The starting design is a 76-residue minibinder that lays two helices and the loop between them against its target, a thioredoxin family protein from a Myxococcales bacterium.

Target sequence: MRPREGETLSAMFDRMHGAAVAEDKRVLVMFSADWCEPCRHIDLELGNSHPASMIGDVRVLEIKEDDWVAAARMDEFNALRRRWEPVMGTYPLVVLLDAQGKRVDEMKEAAERLEAEGVAATLPVWLESSKKR

Starting binder sequence: NKLSKEEILDYVRDKVDYLEEQSKNPASKEAFLKYIDALIKYIEEKLKEGDFSEEDRKFLKEAIKRLKKIRKEVKQ

A model of the two together, with the target as the first chain:
């Protein structure tokens, strides 16, 4: 995922989110880093190392912090993340969005909820269950 | 896209704490060390650009020291 010339990260994300909505796809945004071991496990759950980027009707948009720090654009990364999670927490931060780009669910919260119901907290189970909400 | 001074300070505090924990077993030592170096440069640039209080500047300088210690420990 790469910005166009002169495009901010926020503008790039809005363009990609808009394209997904136009195709009647939901969007899952994932904030991650190359040094993050749990992020690697999610890539395996997505199948072939992340490029698939789809689970059912959900398009996964991964924002790797490493790319933005290396480009000296960390403020853009933080600004985008802060739309949905102002507190810098742990990676991965995985947020399910509605068609207006608002946060409707978050992976850690979803996992706790599903586990309390006795259901395996995997991405496919979470994302299918979120259709009913 | 601009962060306030408070947002920068909160980010740095939380990030350094997280990186200390992650330094015990990074998924990629090379990626981790590159990220640490880039984060140090980011904080140094904010110190030059920002109008931080002396207290906040001290905090940011201490964060750099913590990151350098993490870097040294990971290289060993």
């Amino acid at each position: 995922m790469r910005p166009r010339e002169g495009e901010t990260l926020s503008a790039m994300f809005d363009r990609m989110h808009g394209a997904a909505v136009a195709e009647d796809k939901r969007v899952l945004v994932m904030f991650s880093a190359d040094w993050c071991e749990p992020c690697r496990h999610i890539d395996l759950e997505l199948g072939n190392s992340h490029p698939a980027s789809m689970i059912g009707d959900v398009r996964v948009l991964e924002i790797k912090e490493d790319d933005w720090v290396a480009a000296a654009r960390m403020d853009e990364f933080n600004a985008l993340r802060r739309r949905w999670e102002p507190v810098m927490g742990t990676y991965p931060l995985v947020v399910l969005l509605d068609a207006q780009g608002k946060r409707v669910d978050e992976m850690k919260e979803a996992a706790e909820r599903l586990e309390a119901e006795g259901v395996a907290a995997t991405l496919p189970v979470w994302l299918e269950s979120s259709k009913k909400r | 896209n601009k962060l306030s001074k408070e947002e920068i300070l909160d980010y740095v505090r939380d990030k350094v704490d997280y990186l200390e924990e992650q330094s015990k077993n990074p998924a990629s030592k090379e990626a981790f060390l590159k990220y640490i170096d880039a984060l140090i440069k980011y904080i140094e640039e904010k110190l030059k650009e920002g109008d931080f209080s002396e207290e906040d500047r001290k905090f940011l300088k201490e964060a750099i020291k913590r990151l350098k210690k993490i870097r040294k420990e990971v290289k060993q």

At one end of the interface, the binder's Y18, L19, Q22, A27, F32 and Y35 gather around W35, a tryptophan on a target loop. In the middle, its Y11 and K15 reach the target's E65 and M88. At the far end, its E7 and K46 form salt bridges with the target's R82 and D75, respectively. All structures and binding outcomes here are computed, not measured.

Taken as a pair, A27->V + Y35->L are predicted to disfavor binding. In the binder's loop, A27 rests against the target's W35 and E37 and shares a backbone hydrogen bond with W35, whereas the branched valine only grazes the tryptophan. On the second helix, leucine keeps the tyrosine's packing partners but cannot hydrogen-bond to the target's E65. Either change could be responsible, and the starting sequence remains the working design.

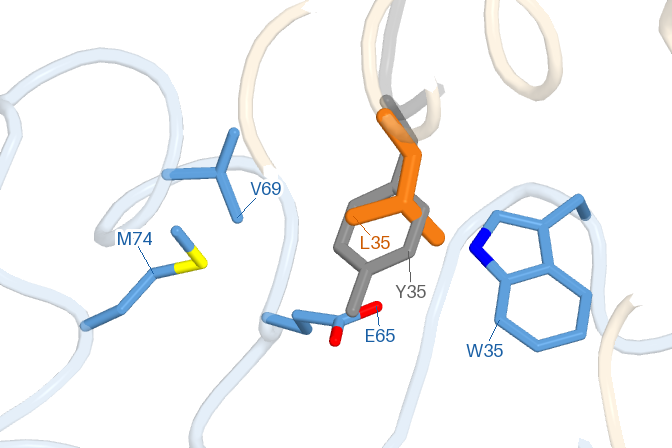
Y35->L near the target's W35, E65 and V69, with the old side chain in gray, the new one in orange and target residues in blue. The close-ups each come from a single predicted structure, whose polar contacts are dashed; the description keeps to bonds found in a majority of the models.

Relative to the working design, N1->H + Y11->Q + K15->V greatly weakens the predicted association. The terminal histidine settles against the target's A79, and glutamine bonds to its N78. However, the first helix gives up both links to the target's E65: the hydrogen bond from Y11 and the salt bridge from K15. Taking two partners from that carboxylate is a plausible cost, though the changes are not separated here.

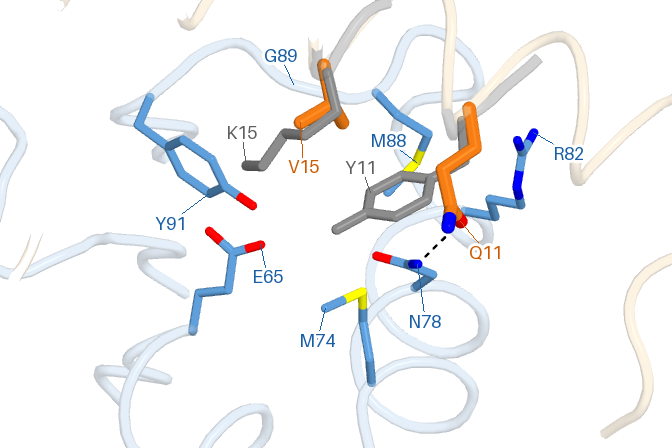
Y11->Q and K15->V beside the target's E65, N78, M88 and Y91.

If Y18->F + F32->M is introduced, predicted binding improves. Phenylalanine on the first helix forfeits a hydrogen bond to the backbone of the target's Y91, but still lies against W35, T90 and Y91 and adds C36. Methionine on the second helix maintains contact with the target's W35. The binder's D14 and Q22 also gain hydrogen bonds to the target backbone, at G89 and E37. A ring without a hydroxyl may seat more comfortably here, although the gain belongs to the pair. Both changes enter the working design.

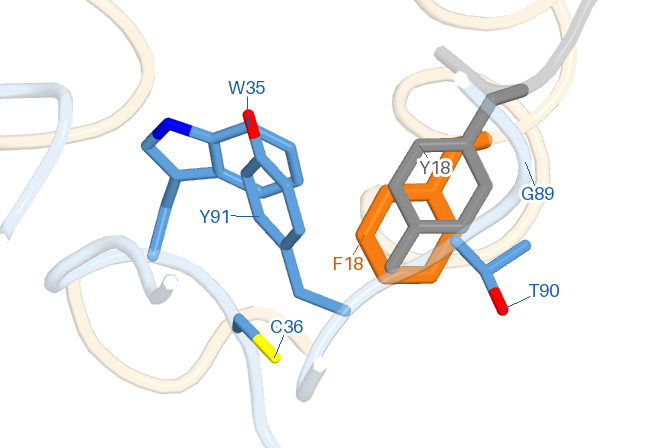
Y18->F among the target's W35, C36, T90 and Y91.

Should Y11->K + M32->W + A38->I be adopted, the target is expected to be held far more weakly. Before the changes, Y11 bonds to the target's E65, while M32 and A38 touch its W35 and V69. Afterward the binder cannot be placed reliably, so the new contacts are unknown. Crowding by two larger side chains on the second helix is one possibility.

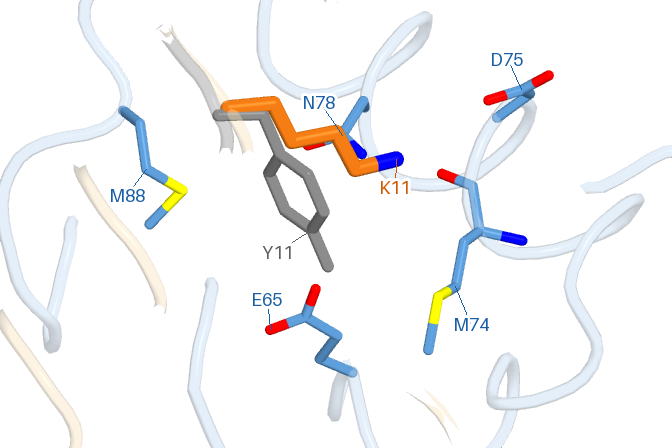
Y11->K, laid onto the earlier design's pose, near the target's E65, M74 and N78.

The prediction for D10->E places it below the working design. The aspartate on the first helix only brushes the target's M88, and the longer glutamate reaches a salt bridge with its R82. Meanwhile the binder's D14 loses its bond to the target's G89 backbone, which may offset the new ion pair.

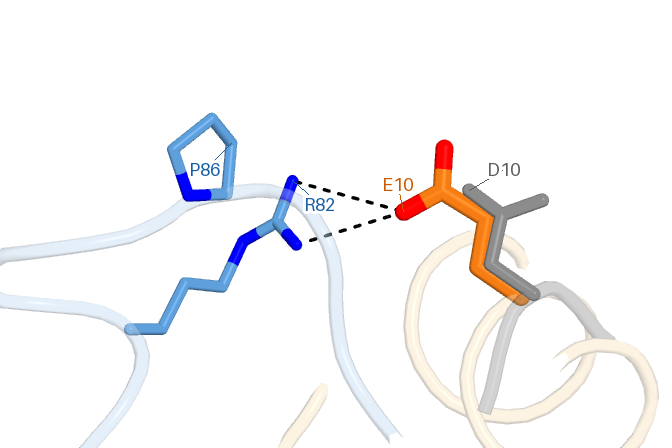
D10->E with the target's R82 and P86.

With Q22->L, predicted binding moves sharply downward. Glutamine, late in the first helix, both touches the target's W35 and hydrogen-bonds to the backbone of its E37. Leucine spreads across the target's W35, C36 and P38 but cannot make that bond, and the link from binder D14 to target G89 also goes. The edge of this hydrophobic patch seems to need a polar partner more than extra packing.

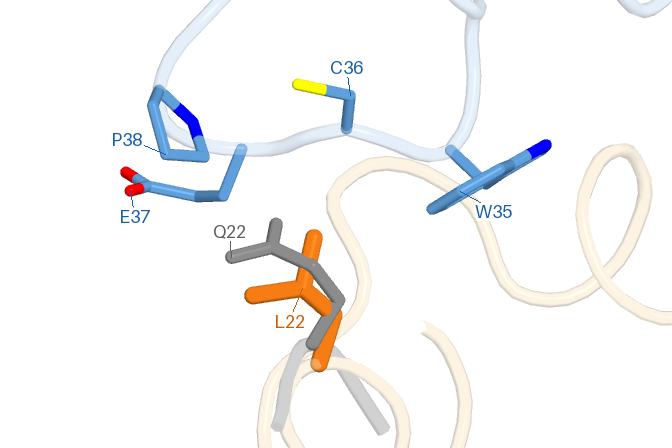
Q22->L beside the target's W35, C36, E37 and P38.

Taken together, Q22->R + A27->K + M32->F are predicted to disfavor binding strongly. All three original residues touch the target's W35, and no dependable arrangement emerges for their replacements. Phenylalanine at binder position 32 is accommodated in the starting design, so suspicion falls on the two long, positive side chains, despite the target's acidic E37 nearby.

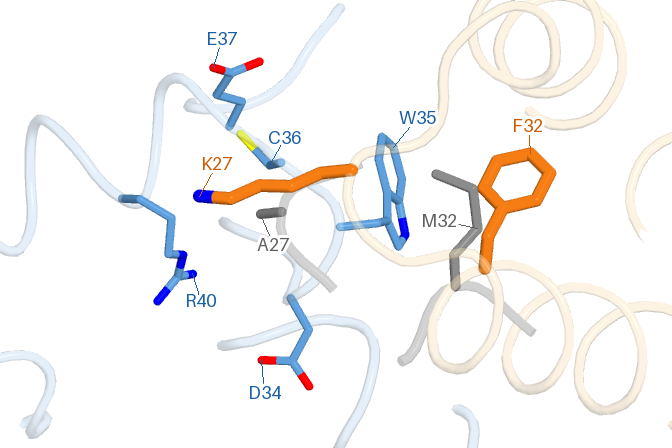
A27->K and M32->F near the target's D34, W35, E37 and R40.

Compared with the working design, L19->K + N25->H + A31->W greatly weakens the modelled association. L19 had covered part of the target's W35, N25 in the loop had skimmed its E37, and A31 had sat against its D34. The new complex is too uncertain to read. A charge beside the tryptophan and a bulky ring in place of a methyl group are both possible liabilities.

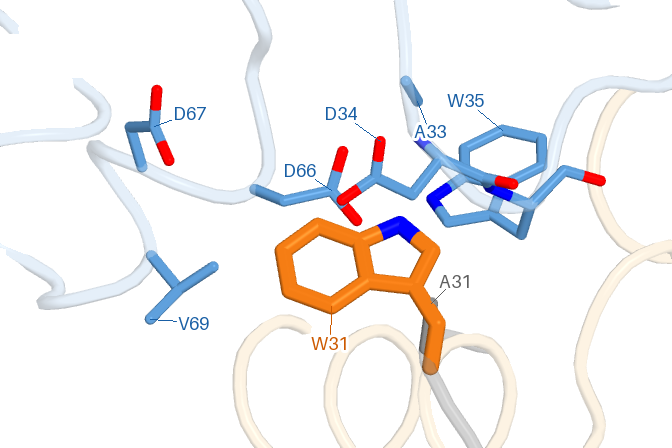
A31->W, laid onto the earlier design's pose, near the target's D34, W35, D66 and V69.

If E7->F is introduced, predicted binding is impaired. The ring, early in the first helix, lies against the target's N78 and R82, but the salt bridge to R82 disappears, as does the bond from binder D14 to target G89. The arginine appears better served by an opposite charge than by an aromatic face.

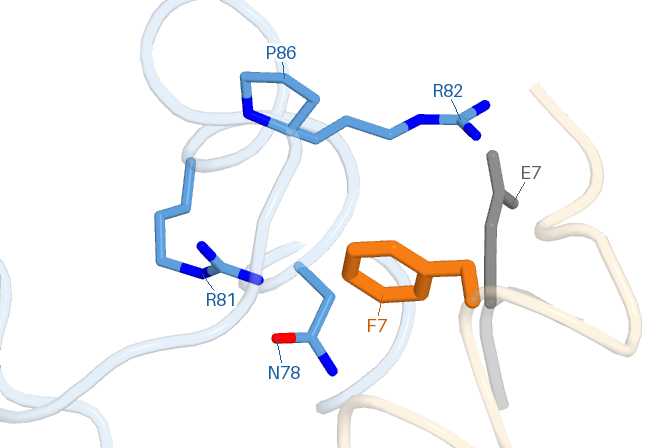
E7->F beside the target's N78, R81 and R82.

Should D10->S + F18->S + A27->G be adopted, the predicted hold on the target is much looser. Glycine preserves the loop's backbone bond to the target's W35 and adds one to its R40. Serine at binder position 10 makes no lasting contact, and serine at 18 scarcely reaches the surface that phenylalanine covered. Loss of that ring is the likeliest cost, and new hydrogen bonds do not appear to repay it.

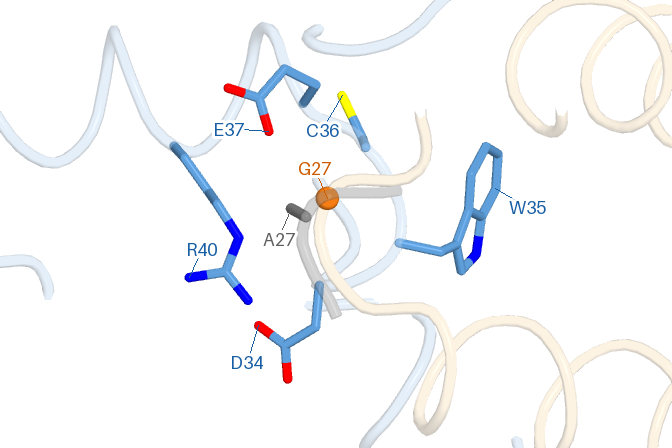
A27->G with the target's D34, W35, E37 and R40.

The prediction for Y11->Q places it about level with the working design. Glutamine trades the tyrosine's hydrogen bond to the target's E65 for one to its N78 and still touches its M88. The binder's D14 shifts its bond from the target's G89 backbone to that of M88. This tolerance suggests that the earlier triple change containing Y11->Q suffers from K15->V or from the combination. The working design keeps Y11.

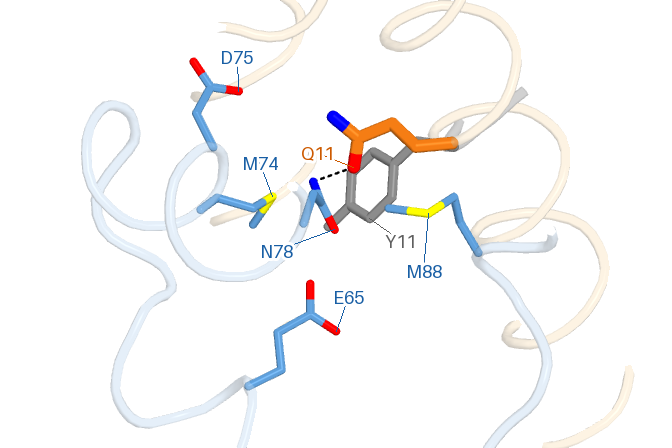
Y11->Q among the target's E65, M74, N78 and M88.

With Y11->W + L19->V + Q22->Y, predicted binding falls steeply. Both new rings find partners on the target: tryptophan at M74, N78 and M88, and tyrosine at W35, C36, P38 and the Y91 backbone. Yet the shorter valine loses steady contact with the target's W35, and the glutamine's bond to its E37 backbone is gone. Those losses may matter more than the added aromatic surface.

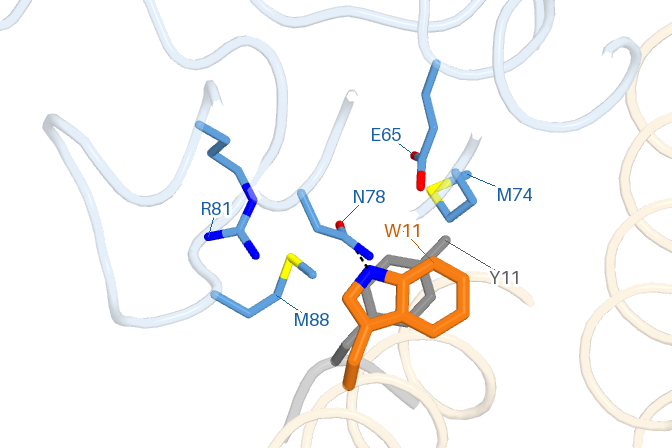
Y11->W near the target's M74, N78 and M88.

Taken on its own, L19->K is predicted to disfavor binding strongly. Leucine on the first helix offers a nonpolar surface to the target's W35, and with lysine there the binder finds no trustworthy placement. The cost of burying a charge against the indole ring is a reasonable explanation. This change could also suffice to explain the earlier triple that contains it.

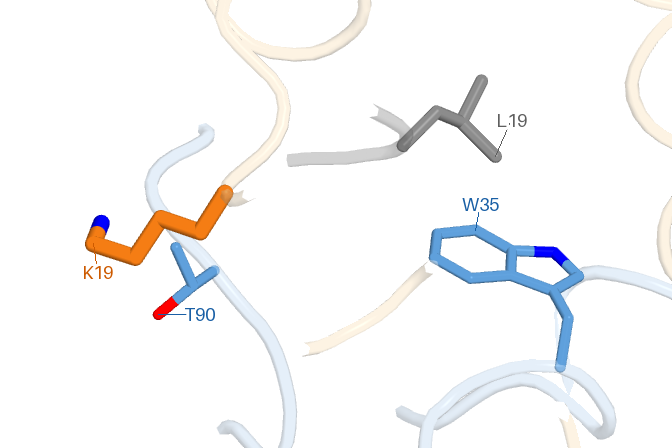
L19->K, laid onto the earlier design's pose, with the target's W35 and T90.

Relative to the working design, Y35->F strengthens the predicted association. The binder's ring stays against the target's W35, E65 and V69, while giving up a hydrogen bond to E65 and a contact with M74. The contacts alone do not explain the gain. Perhaps the hydroxyl costs more to strip of water than its bond returns, since the target's E65 has other partners. F35 is carried forward.

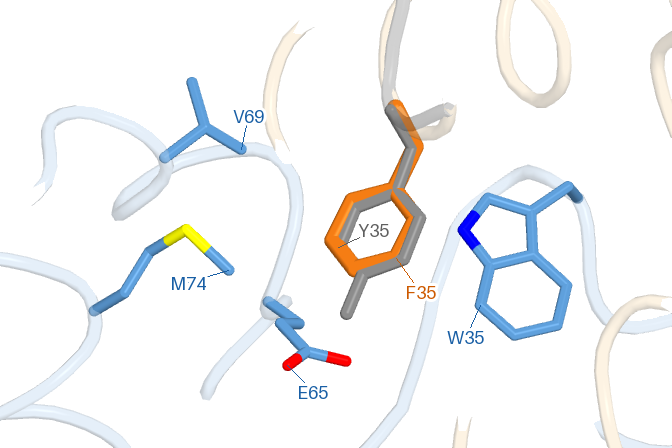
Y35->F among the target's W35, E65, V69 and M74.

If L19->N + E45->Y is introduced, predicted binding declines. On the second helix, tyrosine makes fuller contact with the target's A71 than glutamate does, but the polar asparagine retains little of leucine's contact with the target's W35. As with the other replacements of L19, poorer nonpolar cover for the tryptophan is the probable cause.

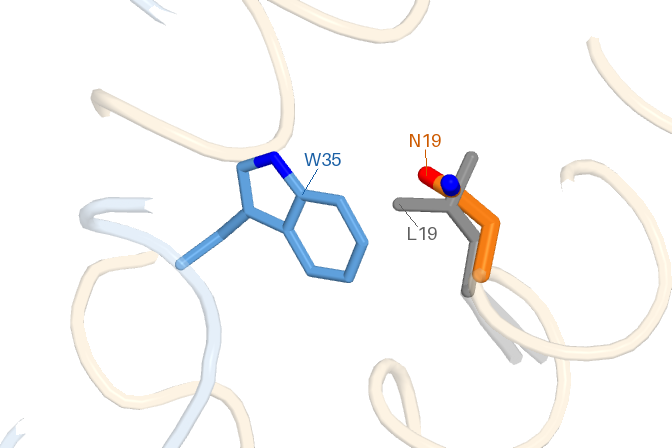
L19->N beside the target's W35.

Should D10->E + Y11->M + D14->N be adopted, the target is expected to be held more tightly. Along the first helix, E10 now rests on the target's M88, and M11 touches its N78 without the former bond to E65. N14 bonds to the backbone of the target's M88 and lies against G89, reversing the aspartate's arrangement. The binder's K2 and L3 also gain contacts, with the target's R82 and with its A79 and M88. Because D10->E alone is unfavorable in an earlier design, its effect may depend on its neighbors, and no single change can be credited. All three are kept.

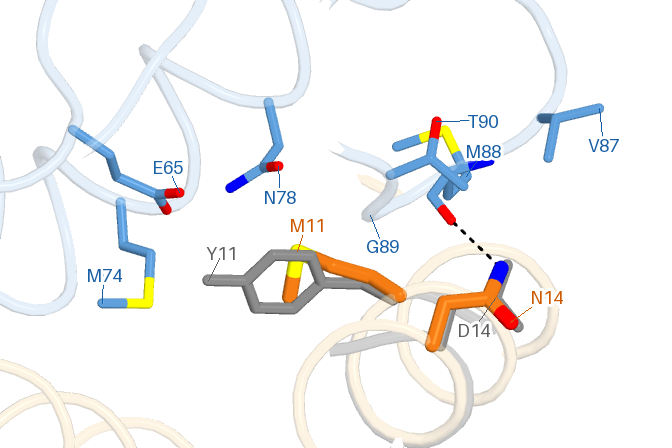
Y11->M and D14->N near the target's E65, N78, M88 and G89.

The best design overall therefore carries D10->E + Y11->M + D14->N + Y18->F + F32->M + Y35->F, and its predicted binding is far better than that of the start.

Final binder sequence: NKLSKEEILEMVRNKVDFLEEQSKNPASKEAMLKFIDALIKYIEEKLKEGDFSEEDRKFLKEAIKRLKKIRKEVKQ

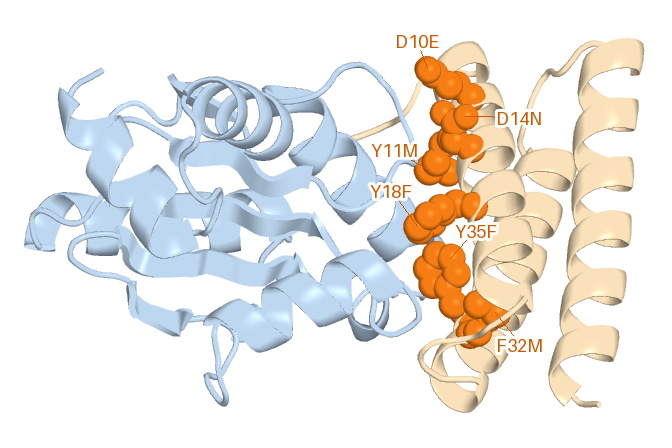
The whole final complex, with the target in pale blue, the binder in pale orange and side chains that differ from the start as orange spheres.

The predictions favor, above all, a nonpolar enclosure for the target's W35: phenylalanines at binder positions 18 and 35, leucine at 19 and methionine at 32. At its rim they favor glutamine at 22, bonded to the target's E37 backbone, and small residues at 27 and 31, although those two are changed only in combinations. Farther along, they favor keeping the binder's K15 opposite the target's E65 and its E7 opposite R82. The binder's Y42 and K46 meet the target's D75 but are never varied. Binder position 11 need not be aromatic, and methionine serves there alongside E10 and N14, which engage the target's M88 and G89.

The predictions disfavor charged, polar or shortened replacements for the binder's F18 and L19, and designs that add bulk around its connecting loop. They also disfavor trading the polar bonds of the binder's Q22 or E7 for hydrophobic contact, whereas the tyrosine hydroxyls at its positions 18 and 35 can be spared.